Mutational analysis of a minibinder against a Mesorhizobium DUF3601 domain-containing protein

Target sequence: MRIRNSGLKKVYDVYAIAVHTREDWVFKDRVIFYIAEEGQVGLSVEKLSEVEIIDNEIGQDFRFQFMRDGSGFMILSGHFTDTDHLARLMDLDHQTLIAFEAARAMHASRKKR

Starting binder sequence: SRSSRRRRARKELEDFFENMGISDPEKREQLEEKVEEVADVVEDQSSLSEALKEAILEQAVRHIIQELKEQQ

Predicted structure:
């Protein structure tokens, strides 16, 4: 799955989709994409209202999980074992970040062949 | 369509309840409500394609079924 930022016209690979389902969710965007940007470490977030989806295919390795606090659900890349694993990456846990970047580098090497 | 994907999702869950012998009406209602919650939010996201909405709902149902299997 790939998206384009509306303002920058840059294309990103999506590693997770978060969907907030609770009735008390007060923010405009219920859907958040977790994306990897070339030349930057880890993941950043983009809101559905600020992107164009250019590839709708969810990878076969992606898995659905409900958020632990009941606030919604996620569709996660197979790199992540659960939502806590993704949260550790977003908090820049050192071992989690090293493993993610190594996996991303291996996949990028294979695609260029 | 949205009604078709909801109907398929409900049928898959209902078939699973029958196959596993799950008859507790409160438990069945709770799980059906989770599926309906996912469907309702996803359907309101007009920027998502019909194919992506369907894929998300199918994954939600399969996840619920898998969790039930692991509890047995």
């Amino acid at each position: 799955m790939r998206i384009r930022n509306s303002g920058l016209k840059k294309v990103y690979d999506v590693y997770a989709i978060a969907v907030h389902t609770r009735e008390d969710w007060v923010f405009k965007d219920r859907v958040i994409f977790y994306i990897a940007e070339e030349g930057q470490v880890g993941l950043s977030v983009e809101k559905l209202s600020e992107v164009e989806i250019i590839d709708n295919e969810i990878g076969q390795d992606f898995r659905f999980q409900f958020m632990r606090d009941g606030s919604g659900f996620m569709i996660l890349s197979g790199h992540f074992t659960d939502t806590d694993h993704l949260a550790r990456l977003m908090d820049l846990d050192h071992q989690t970040l090293i493993a993610f970047e190594a996996a991303r580098a291996m996949h990028a090497s294979r695609k260029k062949r | 369509s949205r009604s078709s994907r909801r109907r398929r999702a409900r049928k898959e869950l209902e078939d699973f309840f029958e196959n596993m012998g799950i008859s507790d009406p409160e438990k069945r209602e709770q799980l059906e409500e989770k599926v309906e919650e996912v469907a309702d939010v996803v359907e309101d996201q007009s920027s998502l394609s019909e194919a992506l909405k369907e894929a998300i709902l199918e994954q939600a149902v399969r996840h619920i079924i898998q969790e039930l299997k692991e509890q047995q």

The site centres on a hydrophobic patch formed by target F64, F66, F73 and I75. Helices 2 and 3 of the 72-residue binder cover it, while the loop between them reaches target V31, L48 and N56. All structures and binding effects described here are computed, not measured. Each step mutates the template, meaning the best binder so far.

Step 1. A55V replaces a helix 3 alanine that grazes target I58. Where this mutation is made, predicted affinity is essentially preserved, and the template stays. Valine rests against I58, and binder Q59 gains a hydrogen bond to the target F62 backbone, apparently to little benefit.

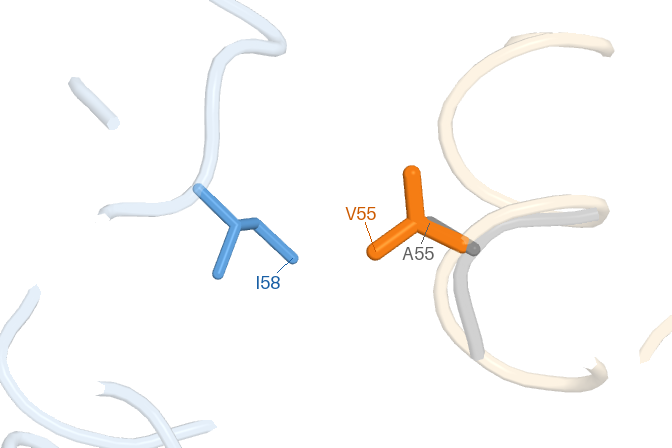
A55V beside target I58, with the old side chain gray, the new one orange and target residues blue. In every panel, a dashed line is a polar contact in that particular model; the text follows the consensus of the predictions, so the two can differ.

Step 2. E37Q, L52R and A60F alter residues that contact, respectively, target T21, M1 and I58, and F64. The variant is expected to show far weaker binding than the template and is dropped. No reliable complex emerges. Charge or bulk at hydrophobic contacts could be responsible, but this step cannot separate the mutations.

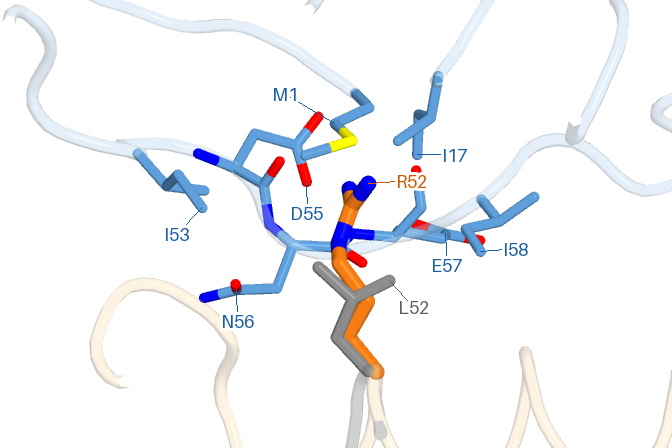
L52R overlaid on the template's pose, near target M1, N56 and I58.

Step 3. E37Q alone neutralizes a helix 2 glutamate hydrogen-bonded to target T21. In this variant, modelled recognition of the target about equals that of the template, which stays. Glutamine makes no lasting contact, so the bond seems dispensable, and the loss in step 2 probably involves L52R, A60F or both.

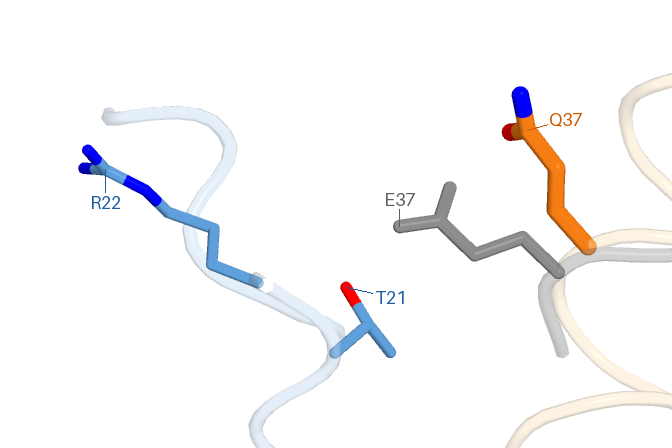
E37Q with target T21 and R22.

Step 4. A55R puts a long, charged side chain where alanine grazes target I58. Predicted binding gets better, and this variant becomes the template. Arginine lies against target I58 and Q60 and hydrogen-bonds to the backbone of I58, G59, Q60 and F62. Binder V42 also gains contact with target F73, and binder S49 engages target N56 more fully. The guanidinium group probably suits this target loop's exposed carbonyls.

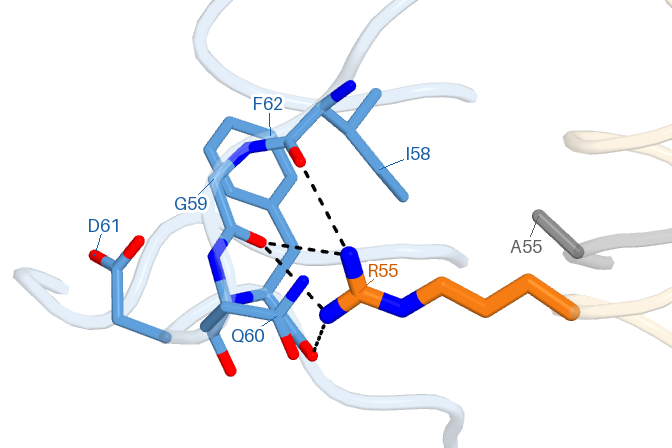
A55R with target residues I58 through F62.

Step 5. R55M replaces the arginine bonded to that loop. With this mutation, the binder's computed hold loosens, so R55 stays. Methionine still touches target I58, but the backbone bonds vanish, as does one from binder Q59 to target F62. Length without hydrogen-bond donors appears insufficient.

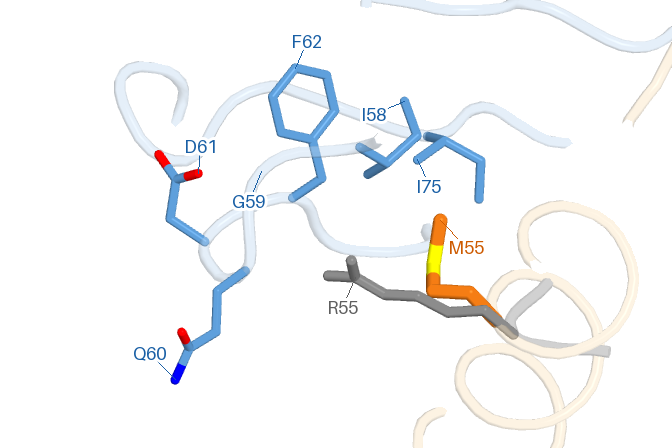
R55M with target I58 through F62, and I75.

Step 6. V41Q changes a helix 2 valine lying against target T21 and R30. Where it is made, predicted affinity falls steeply, and valine is retained. The binder cannot be placed with confidence, perhaps because a longer, polar side chain fits poorly here.

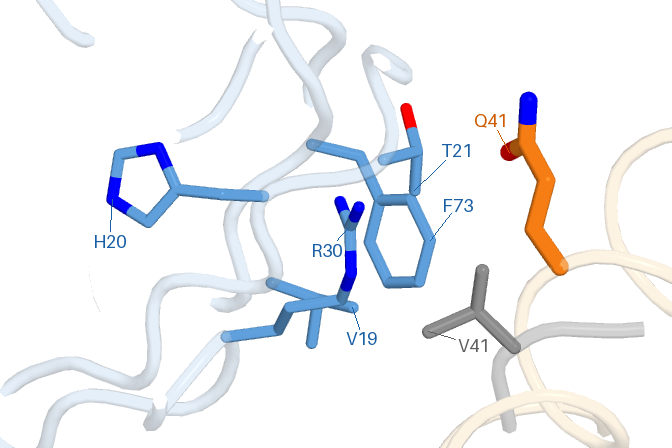
V41Q near target T21, R30 and F73.

Step 7. Q45M replaces a loop glutamine touching target V31. The variant is predicted to bind more weakly than the template and is set aside. Methionine keeps the V31 contact, while binder V42 loses target F73. The local contacts do not explain the decline, though helix 2 may shift.

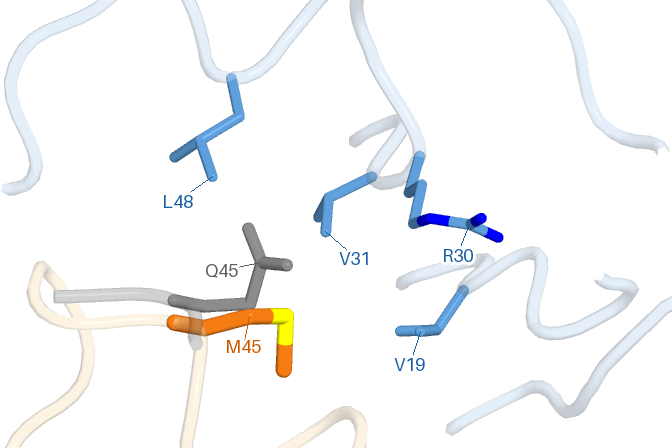
Q45M near target V31 and L48.

Step 8. V38Y, V41N and Q45F are combined. Binder V38 sits on target F64, F66 and F73, binder V41 on target T21 and R30, and binder Q45 on target V31. In this variant, modelled recognition is far poorer than in the template, which is kept. No trustworthy pose results. Tyrosine may crowd the aromatic patch, or asparagine may be too polar, but neither is tested alone.

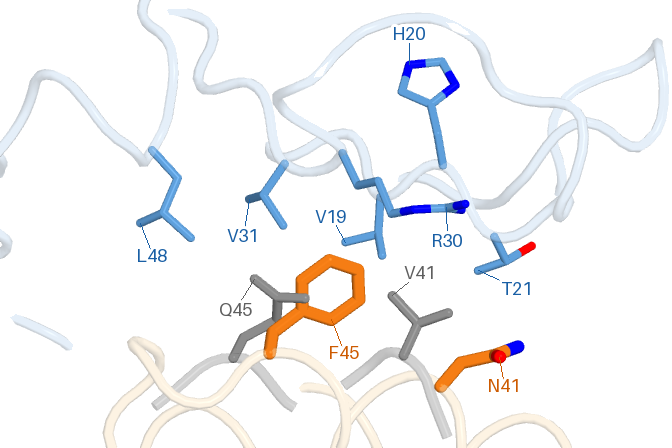
Q45F and V41N near target T21, R30 and V31.

Step 9. I56L alters a helix 3 isoleucine seated on target F73 and I75. Computed binding gets much worse, and I56 remains. The binding mode becomes uncertain. Since leucine has the same size and similar hydrophobicity, the branching of the side chain probably matters.

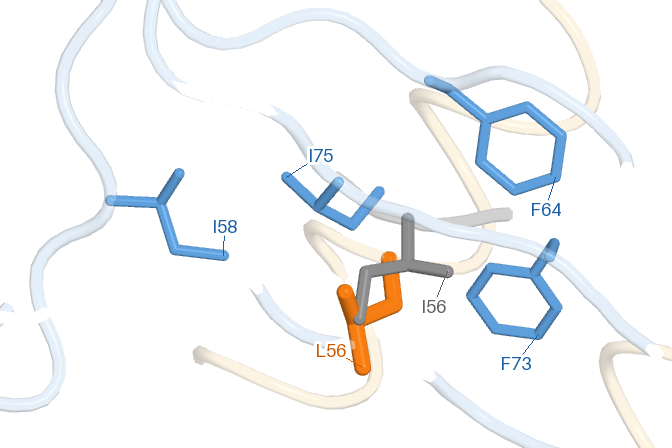
I56L with target I58, F64, F73 and I75.

Step 10. L48F enlarges a binder loop leucine that, in the template, only brushes target I53 and N56. With this mutation, the predicted hold tightens, and F48 joins R55 in the template. The ring settles against target V31 and I53, plausibly covering hydrophobic surface that leucine hardly reaches.

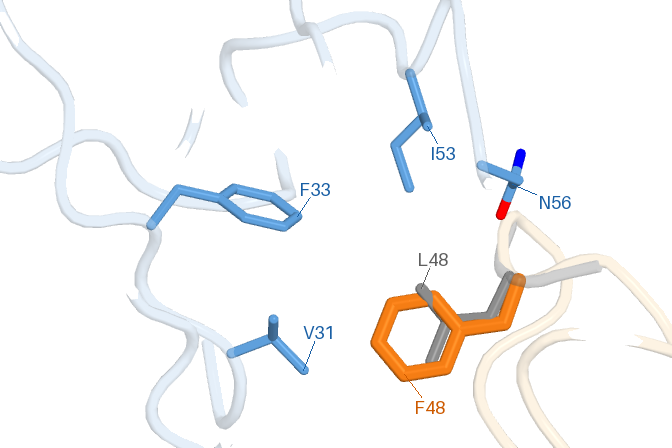
Binder L48F with target V31, F33, I53 and N56.

Step 11. Q59L replaces a helix 3 glutamine that bonds to the target F62 backbone and touches F64. Where it is made, modelled affinity is roughly preserved, and the template is unchanged. Leucine meets target F64 and I75, binder L52 gains target N56, and binder R55 loses its bond to target I58. New packing may offset the lost hydrogen bonds.

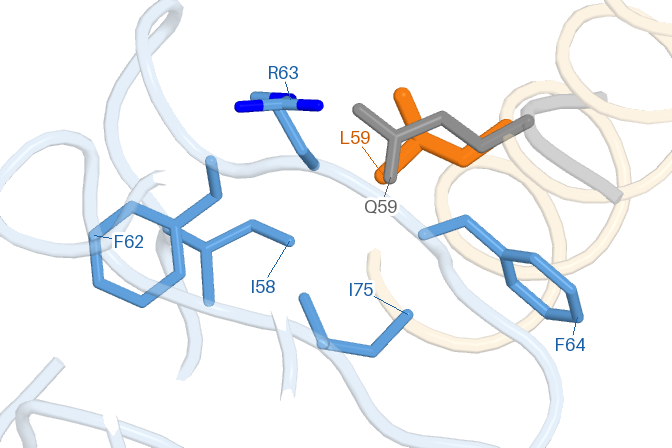
Q59L near target F62, F64 and I75.

Step 12. R5P changes a helix 1 arginine with no persistent target contact. The variant is expected to bind on par with the template and is not adopted. Proline likewise makes no stable contact, although binder E37 regains its bond to target T21. Any helix distortion is presumably too remote to matter.

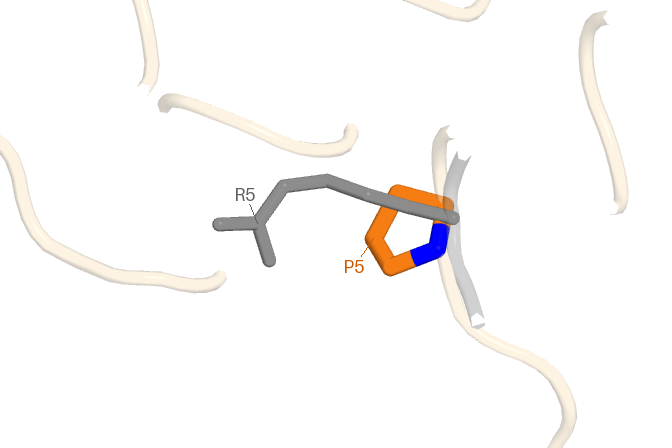
R5P, with no target residue near enough to draw.

Step 13. F48H, L52H and I56E replace residues resting, respectively, on target V31 and I53, on I58, and on F73 and I75. In this variant, predicted recognition is far poorer than in the template, which stands. No dependable complex is obtained. Polar groups likely suit these nonpolar surfaces badly, though each mutation's share is unknown.

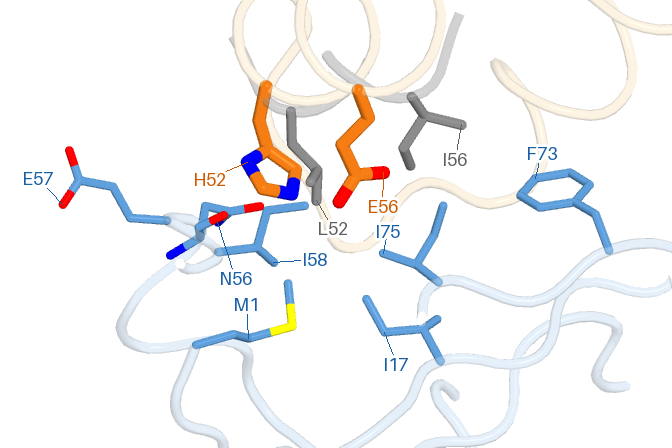
I56E and L52H overlaid on the template's pose, near target I58, F73 and I75.

Step 14. V41I, R55K and I56E alter the valine on target T21, the arginine bonded to the target I58–Q60 backbone, and the isoleucine on target F73 and I75. Computed binding gets far worse, and none is kept. The pose is unresolved. I56E, shared with step 13, could bury a charge, but it is never isolated.

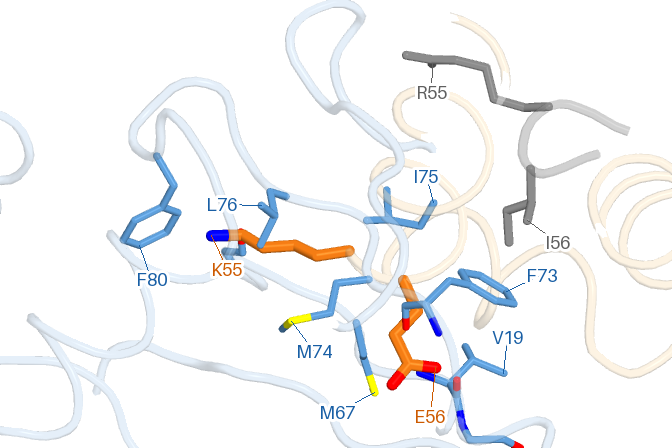
R55K and I56E overlaid on the template's pose, with target residues including F73 and I75.

Step 15. K34Q neutralizes a helix 2 lysine lying on target F66. With this mutation, the modelled hold is about unchanged, and K34 stays. Glutamine also lies on F66, suggesting that the contact depends on the side chain's carbon stem more than its charge.

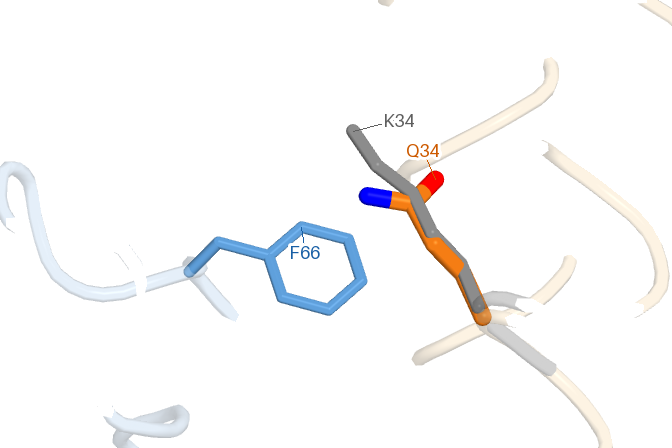
K34Q beside target F66.

Step 16. V41A, S47Q and Q59L are combined. Binder V41 touches target T21, binder S47 skims target L48, I53 and N56, and binder Q59 bonds to the target F62 backbone and touches F64. Where these mutations are made, predicted affinity climbs, and all are adopted. A41 meets target F73, Q47 rests on target L48 and bonds to the backbone of target L48, V51 and I53, and L59 makes only glancing contacts. Binder E37 bonds to target T21 and binder L52 gains target N56, while binder V42 loses target F73 and binder R55 loses its bonds to target I58 and G59. The Q47 bonds are a plausible cause, but only Q59L, neutral in step 11, is tested alone.

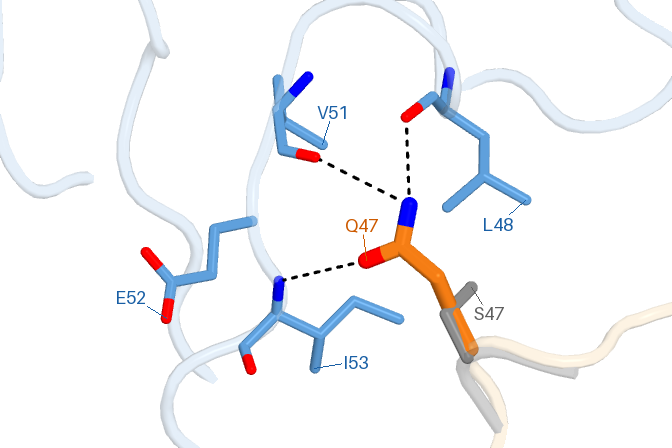
S47Q with target L48, V51, E52 and I53.

The best design overall carries V41A, S47Q, L48F, A55R and Q59L. Its interface is modelled with confidence, and it is predicted to bind far better than the starting design.

Final binder sequence: SRSSRRRRARKELEDFFENMGISDPEKREQLEEKVEEVADAVEDQSQFSEALKERILELAVRHIIQELKEQQ

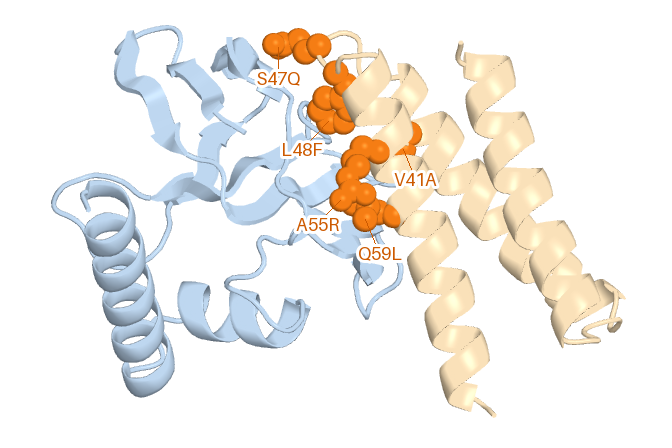
The final complex, with the target pale blue, the binder pale orange and side chains that differ from the start as orange spheres.

The predictions favor a compact hydrophobic core, with binder V38, I56 and A60 on the patch formed by target F64, F66, F73 and I75. Binder L52, H63 and I64 flank it, and H63 bonds to the target F64 backbone. Among these, only position 56 is tested alone, and it prefers isoleucine even to leucine.

Around the core, the predictions favor an aromatic ring at binder position 48 and long hydrogen-bonding side chains facing exposed target backbone. Arginine is the best residue tried at 55, although only its packing on target I58 persists in the final model. Glutamine at 47 and alanine at 41 are supported as part of a combination. Binder positions 5, 34, 37 and 59 tolerate the single mutations tried. The models disfavor glutamine at 41, methionine at 45 or 55, and combinations that bring charge, polarity or bulk into the core.